# Reshaping a minibinder against citrate lyase acyl carrier protein 2

The target, citrate lyase acyl carrier protein 2 from Enterobacteriaceae: MKIIKDALAGTLESSDVMIRIGPSSEPGIRLELESLVKQQFGAAIEQVVRETLAKLGVERALVSVDDKGALECILRARVQAAALRAAEQTEIQWSAL

The starting binder, 68 residues long: RKINFSKEELKEIKEIFKKNGKGLFDAKNEKELIARVALFFTMYGIESFKDLKQIKELKKLLEKLAKQ

Folding the sequences together gives this model.
């Protein structure tokens, strides 16, 4: 899956997460994370984001995560939605959740 | 607290579910099913839900629409 434009999913509201995904000219996932629970859960959040993008076959992206305490299922949903939007794809990949 | 949809929105959700929702209910467990429901509604542009109670309400809506 190739990231070809900037896209968003989610909100900045309490208990949600905002995911921004955009194209990168360099290989790999460049991840910036802000989270209300960064000290305690930041590594777990990053692992979920990287795992989801790997399952989707995203090899290059600039990713921004602004977490306001989202449930893991919300995080997974917002990451895939942002990636599909940024790749201009509409087919959901259930196995990548 | 409750998520409300108009008659037109429900019709559109049903059509999108028929087109893009295949496999949603084939989840292996409740945790996976909840994530699939969240993803389906996120892709439709409904992002006003954040807690488990709301996602379960959305799941029940899809179950009703799937039977119609």
């Amino acid at each position: 899956m190739k990231i070809i434009k900037d896209a968003l999913a989610g909100t900045l509201e309490s208990s949600d997460v905002m995911i921004r995904i955009g194209p990168s000219s360099e290989p790999g996932i460049r991840l910036e994370l802000e989270s209300l629970v960064k000290q305690q859960f930041g590594a777990a959040i990053e692992q979920v984001v990287r795992e989801t993008l790997a399952k989707l076959g995203v090899e290059r992206a600039l990713v921004s995560v602004d977490d306001k305490g989202a449930l893991e299922c919300i995080l997974r949903a917002r990451v895939q939605a942002a990636a599909l939007r940024a790749a201009e794809q509409t087919e959901i990949q259930w196995s990548a959740l | 607290r409750k998520i409300n949809f108009s008659k037109e929105e429900l019709k559109e959700i049903k059509e999108i579910f028929k087109k893009n929702g295949k496999g949603l209910f084939d989840a292996k467990n409740e945790k996976e099913l909840i994530a699939r429901v969240a993803l389906f509604f996120t892709m439709y542009g409904i992002e006003s839900f954040k807690d488990l109670k709301q996602i379960k309400e959305l799941k029940k809506l899809l179950e009703k629409l799937a039977k119609q």

The site on the target is largely helical. C73, I74, A77, A81 and L84 form a nonpolar surface that continues to I92, W94 and L97. R78 and R85 bring positive charge, while a loop carrying E13, S15 and D16 is polar and acidic. The binder lays helix 2 along the nonpolar surface, and the loops on either side reach the target's W94 and its charged residues.

All structures here are generated by a model, and all effects on binding are predicted from them, not measured. Each mutant is made from the running best, initially the starting binder.

## The loops flanking helix 2

E47F replaces a binder loop glutamate that forms a salt bridge with target R85, hydrogen-bonds to the backbone of target G10, and meets target R78 through packing and a backbone hydrogen bond. Computed for E47F: essentially unaltered binding, and the edit is not kept. F47 finds no steady partner and binder I34 leaves target C73, but binder M43 and Y44 gain hydrogen bonds to target R85 and T90, respectively. These may offset the losses.

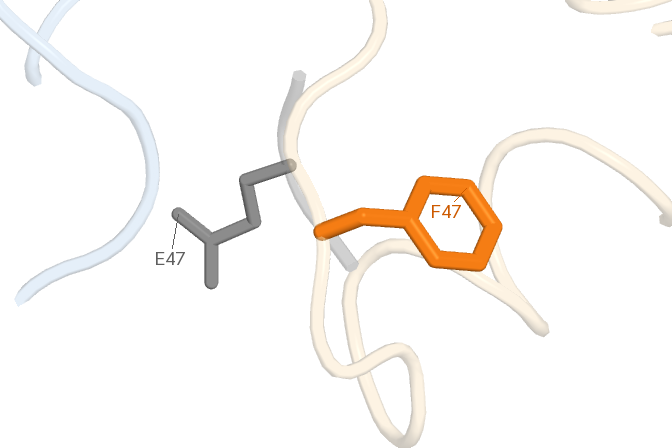
E47F with the old binder laid onto the new pose, old side chain gray and new orange; target residues, blue in close-ups, are too distant to be drawn here. Throughout, dashed lines are the polar contacts of just the one model drawn; a bond that most other predictions lack is treated as absent in the text.

K22N alters the other loop, where binder K22 makes a backbone hydrogen bond to target W94. The bottom line on K22N is much poorer predicted binding. That bond disappears, and binder N20 engages target I92 and W94 instead, while binder L39 loses target W94 and binder F49 loses target I74. Asparagine may favor a different loop shape that unsettles packing farther away.

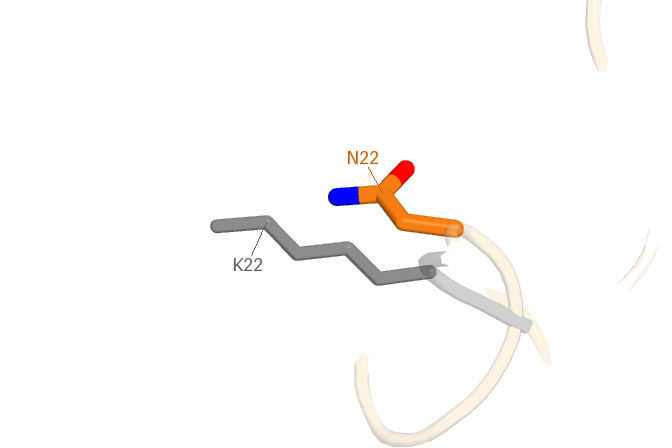
K22N, with no target residue near enough to be drawn.

K50Y replaces a binder lysine that lies against target E13, S15 and D16 and forms a salt bridge with E13. In the models, K50Y appears to compromise binding. The tyrosine leaves the acidic loop for target R78, and binder F49 loses its contacts with target I74 and R78. The large ring probably displaces its neighbor.

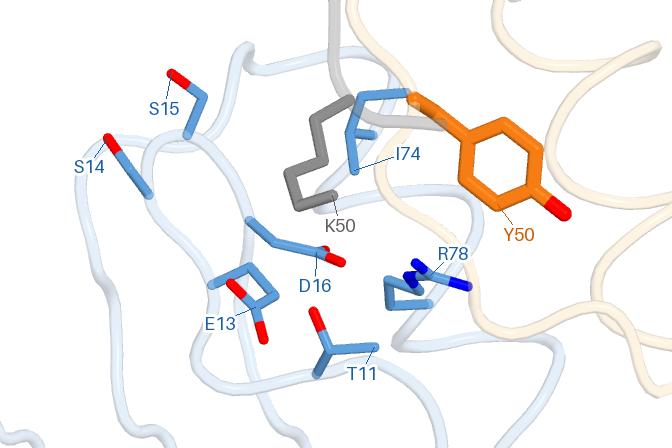
K50Y among target E13, S15, D16, I74 and R78.

## Helix 2 and the surface around target L84

M43F edits helix 2, where the methionine rests on target A81, L84 and I92. Relative to the running best, M43F is predicted to bind better, and it is carried forward. F43 keeps those partners, adds target R85 and T90, and makes a backbone hydrogen bond to R85. A flat, rigid ring plausibly covers this surface more fully than a flexible methionine.

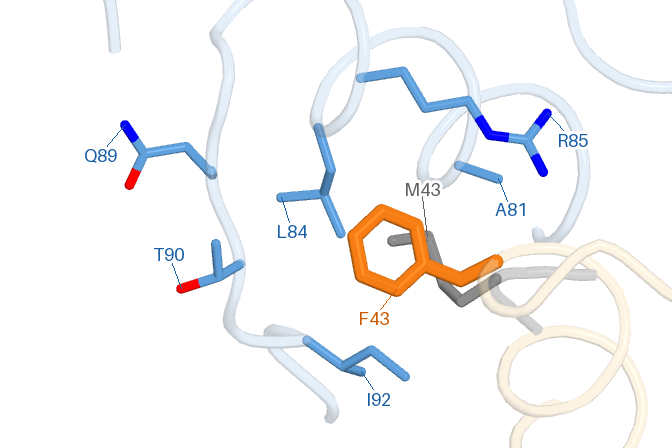
M43F against target A81, L84, R85, T90 and I92.

## The edges: target W94, I74 and the acidic loop

G23W puts a tryptophan at a binder loop glycine that only grazes target W94. The mutation is predicted to compromise affinity severely. W23 does pack against W94, but binder K22 loses its bond to that residue, and binder F43 loses its packing on target A81 and its bond to target R85. The loop may need glycine's small size or backbone freedom to let helix 2 settle.

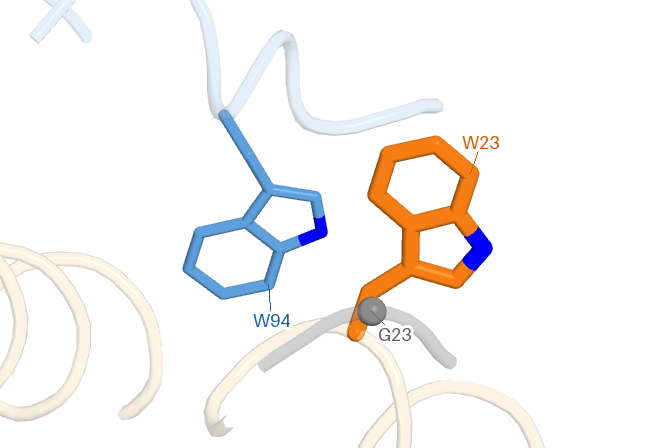
G23W beside target W94.

F49W enlarges a binder loop residue that touches target I74 and makes a backbone hydrogen bond to target R78. Following F49W, the modelled complex is less stable. The bond survives, but the I74 contact does not, suggesting that the larger ring fits this space poorly.

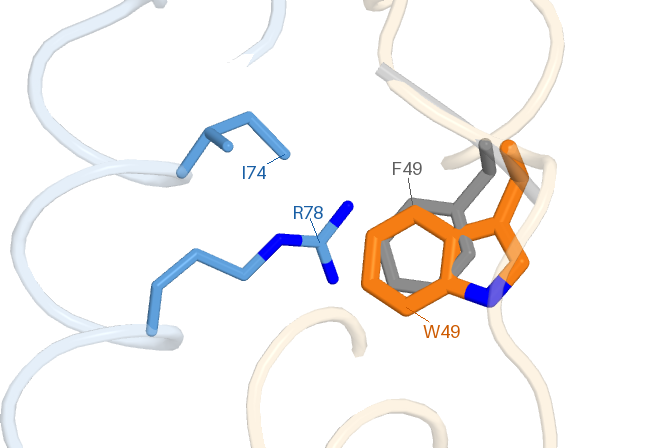
F49W with target I74 and R78.

K50T returns to the binder lysine that pairs with target E13 and lies along S15 and D16. Computed for K50T: tighter binding, so it joins M43F in the running best. T50 gives up E13 but stays against S15 and D16, and binder F49 gains packing on target R78. Unlike tyrosine, a short polar side chain seems to suit the acidic loop while leaving its neighbor room. The salt bridge appears dispensable.

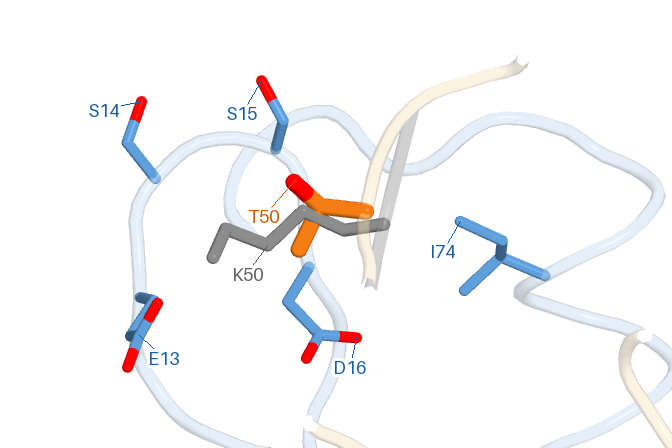
K50T beside target E13, S14, S15, D16 and I74.

R36K swaps one positive residue for another in helix 2, where the arginine lies against target W94 and L97. The bottom line on R36K is poorer predicted binding. K36 touches the same residues, and binder T42 even gains target A77, so the contacts do not explain the drop. Perhaps arginine's flat guanidinium group sits better against a tryptophan ring.

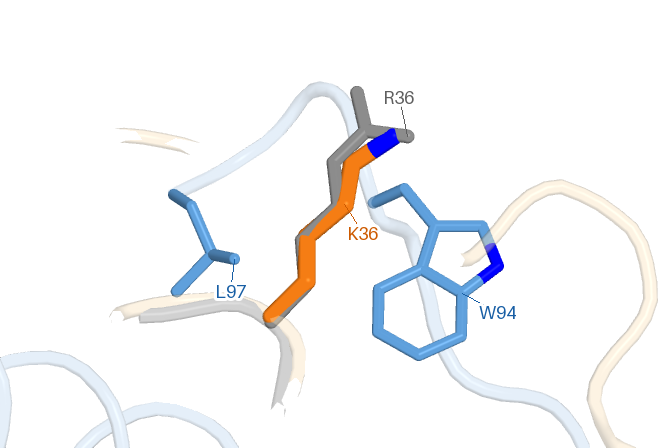
R36K against target W94 and L97.

## Helix 3 and target L71

L52A trims a leucine in the binder's helix 3 that has only marginal contact with target L71. According to the calculation, L52A appears to weaken binding. A52 stays just as marginal, while binder F49 loses its packing on target R78. The leucine may matter mainly by supporting nearby binder residues.

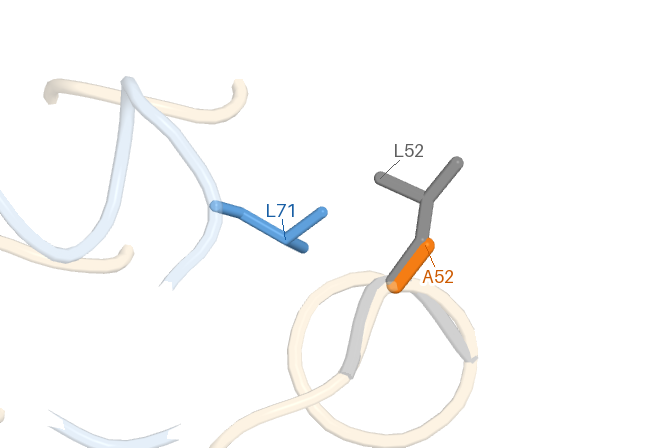
L52A near target L71.

L52I exchanges the same leucine, at the fringe of target L71, for its isomer. Relative to the running best, L52I is expected to bind about the same, and leucine stays. I52 now rests against L71, to no evident benefit. Together with the alanine result, this suggests that nonpolar bulk matters more here than direct contact.

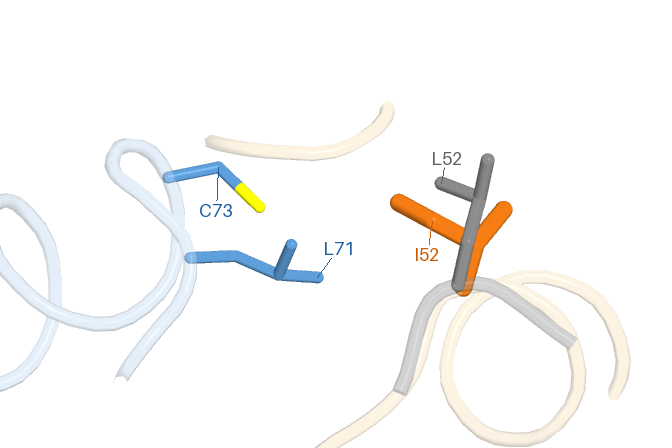
L52I near target L71 and C73.

## Around target R85

G45S adds a side chain just beyond helix 2, where the binder's glycine scarcely reaches target R85. The mutation sharply lowers predicted affinity. S45 hydrogen-bonds to R85, but binder E47 loses its salt bridge to that arginine and its bonds to target G10 and R78. Since E47F sheds these without net harm, their loss is probably not the whole explanation. Serine may also strain a turn that glycine makes easily.

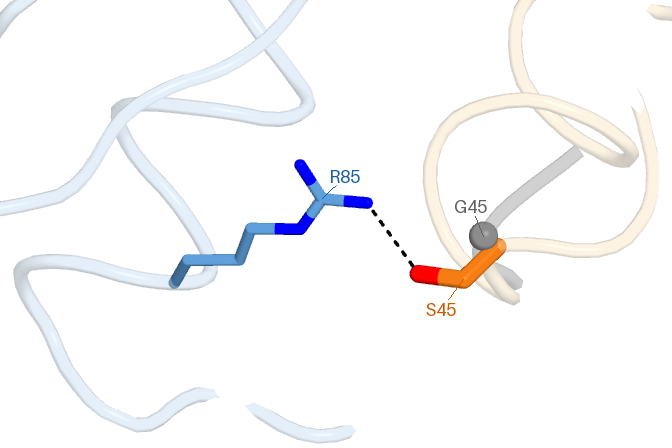
G45S beside target R85.

F43L replaces the binder ring that spans target A81, L84, R85, T90 and I92. Following F43L, the complex is predicted to be less stable. Leucine retains the backbone hydrogen bond to R85 but packs only against A81, L84 and I92, as methionine does. This supports the idea that phenylalanine's advantage lies in its reach toward R85 and T90.

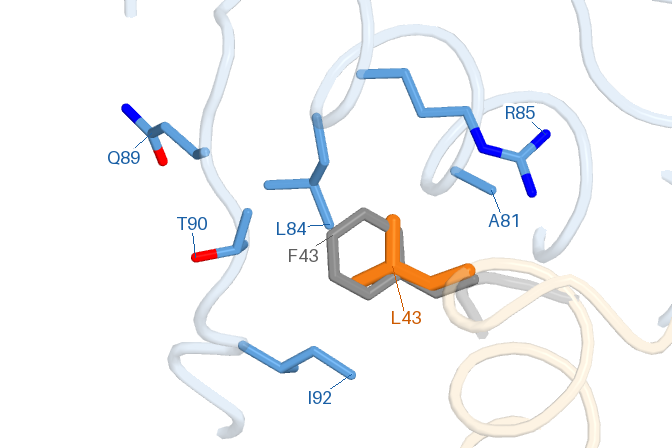
F43L against target A81, L84, R85, T90 and I92.

## Across the site, from target W94 to C73

L24F makes an aromatic residue of a binder loop leucine that leans on target W94. The bottom line on L24F is poorer computed binding. F24 still meets W94, while binder Y44 gains target I92 and binder E47 loses its backbone bond to target R78. These shifts offer no clear explanation, though leucine's shape may simply fit better.

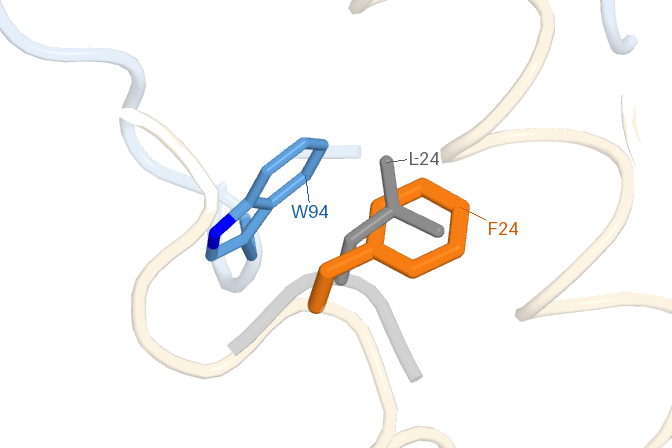
L24F beside target W94.

The next mutant combines R36Y, E47S and D51N. Binder R36 lies on target W94 and L97, binder E47 bonds to target G10, R78 and R85, and binder D51, in a loop, skims target L71 and I74. In the models, this combination appears to compromise binding greatly. Y36 keeps its partners and adds a hydrogen bond to the W94 backbone, S47 has no steady contact, and N51 remains peripheral. Binder K22 also loses its bond to W94. Loosening both loops could be responsible, but no single edit can be blamed.

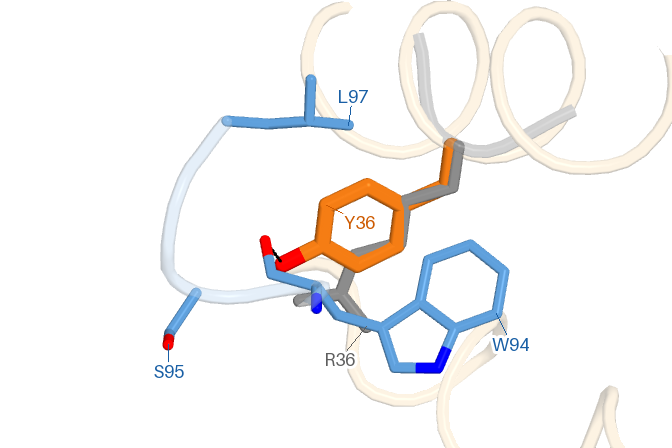
R36Y with target W94, S95 and L97.

I34K, F43W and F49I also arrive together. Binder I34, in helix 2, brushes target C73; binder F43 covers the patch around target L84; and binder F49 packs against and bonds to target R78. Relative to the running best, this mutant is predicted to bind far worse. K34 packs against C73 and W43 extends to target Q89, but W43 lacks the backbone bond to target R85, I49 keeps only its backbone bond, and binder I55 leaves target I74. A charge near nonpolar surface or an oversized ring may contribute, though the effects cannot be separated.

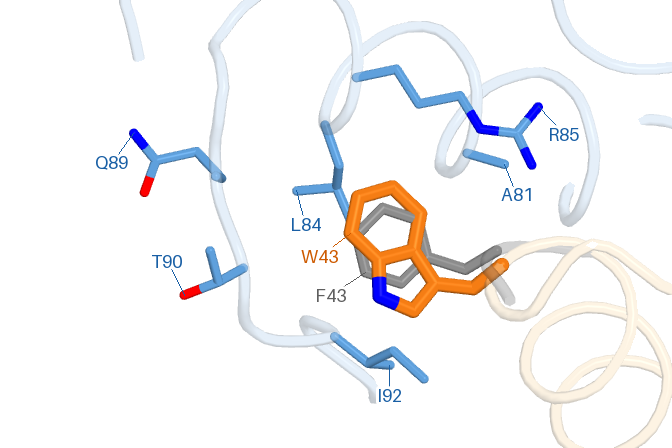
F43W against target A81, L84, R85, Q89, T90 and I92.

K22E reverses the charge of the binder residue that makes a backbone hydrogen bond to target W94. The mutation is predicted to leave affinity about the same, and it is not kept. E22 preserves the bond. With lysine and glutamate both tolerated and asparagine not, loop geometry probably counts for more here than charge.

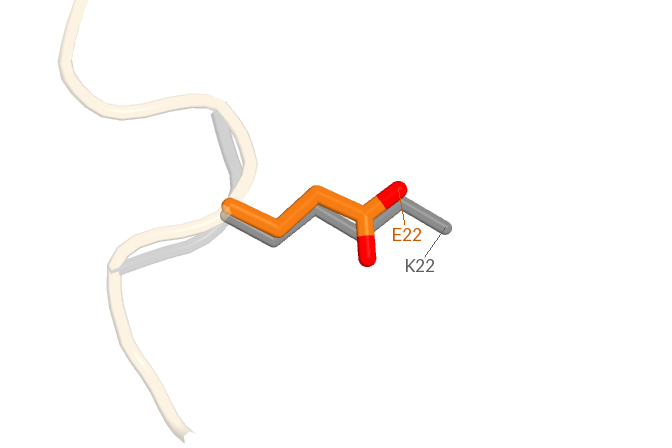
K22E, with no target residue near enough to be drawn.

R36K, L39Y and Y44L all fall in helix 2. Binder R36 touches target W94 and L97, binder L39 nestles among target A77, Q80, I92, W94 and L97, and binder Y44 lightly contacts target T90 and I92. Together, the edits are predicted to compromise affinity heavily. Y39 adds target L84, but K36 loses L97 and L44 has no steady partner. Binder K22 and F43 lose their backbone bonds, and F43 leaves target A81. Tyrosine at the central position 39 might wedge the helix out of place, but R36K is already unfavorable alone and Y44L may contribute too.

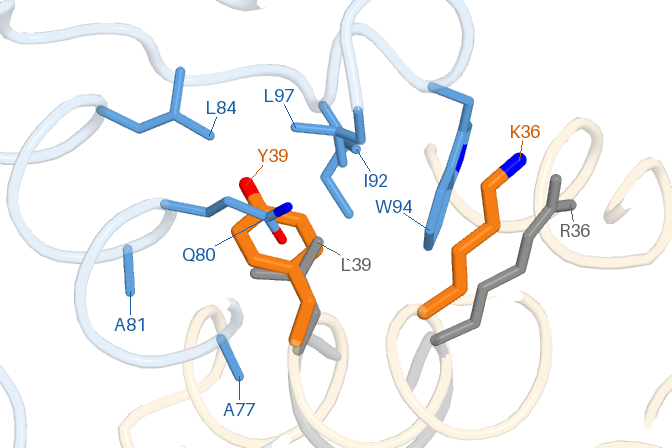
L39Y and R36K among target A77, Q80, L84, I92, W94 and L97.

N20Y, A35V and F49P edit helix 1, helix 2 and a loop, respectively. Binder N20 only grazes target W94, binder A35 only grazes target C73 and L97, and binder F49 packs against and bonds to target R78. Following these edits, the modelled complex is more stable, and all three enter the running best. Y20 lies against target E91 and makes a backbone hydrogen bond to W94, as binder K22 loses its own. V35 packs against target C73, R76 and A77, while P49 keeps just the backbone bond to R78.

Elsewhere, binder R36 gains a bond to the target W94 backbone but leaves L97, binder F40 reaches W94, and binder L39 leaves target A77. Valine may fill spare room and proline may stiffen the loop, but no edit is tested alone, so the credit is shared.

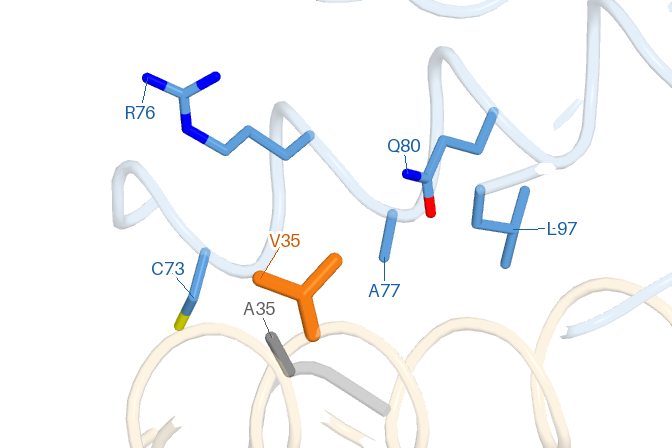
A35V among target C73, R76, A77, Q80 and L97.

A38K lengthens a helix 2 alanine that sits just within reach of target I74, A77 and R78. Computed for A38K: much weaker binding. K38 packs against I74 and A77 but brings its positive charge close to R78, and binder F43 and P49 lose their backbone bonds to target R85 and R78. Repulsion and crowding probably outweigh the added contact.

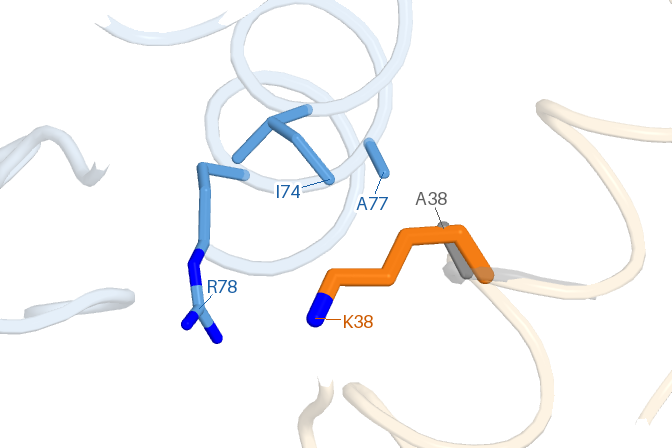
A38K beside target I74, A77 and R78.

## The whole interface

The overall best design carries N20Y, A35V, M43F, F49P and K50T. It is predicted to bind far better than the starting binder, and its interface is modelled with confidence.

Its sequence: RKINFSKEELKEIKEIFKKYGKGLFDAKNEKELIVRVALFFTFYGIESPTDLKQIKELKKLLEKLAKQ

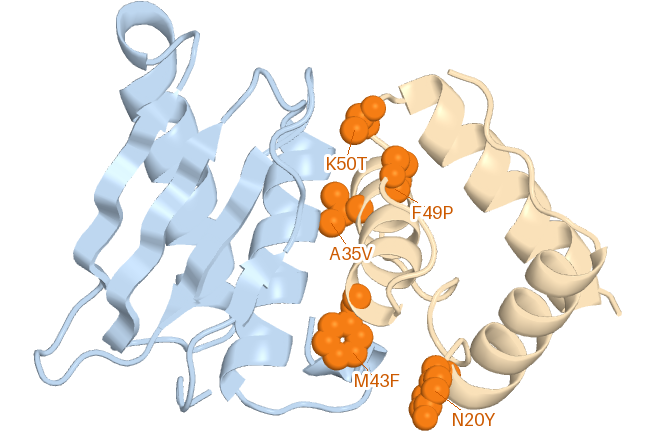
The final complex, target pale blue and binder pale orange, with side chains that differ from the start as orange spheres.

The predictions favor a binder whose helix 2 carries the interface with closely fitted, mostly nonpolar side chains. At binder position 43, phenylalanine suits the patch around target L84 better than methionine or leucine. In the best design, binder I34 and V35 cover target C73, binder L39 meets target Q80, A81 and I92, binder T42 hydrogen-bonds to target R78 and R85, and binder Y44 lies on target E91 and I92.

Around target W94, the predictions favor leucine over phenylalanine at binder position 24 and arginine over lysine at 36, along with a backbone hydrogen bond from position 22 or from Y20. Facing the acidic loop, they favor a small polar threonine at binder position 50, with nonpolar bulk nearby at 52. Binder Y20, V35 and P49 are supported only as a set.

The models argue against replacing binder G23 or G45 with the residues tried, against asparagine at 22, tryptophan at 49 or tyrosine at 50, and against a positive charge at 38 beside target R78. Above all, they disfavor gaining a local contact at the cost of the packing and backbone hydrogen bonds that seat the rest of the binder.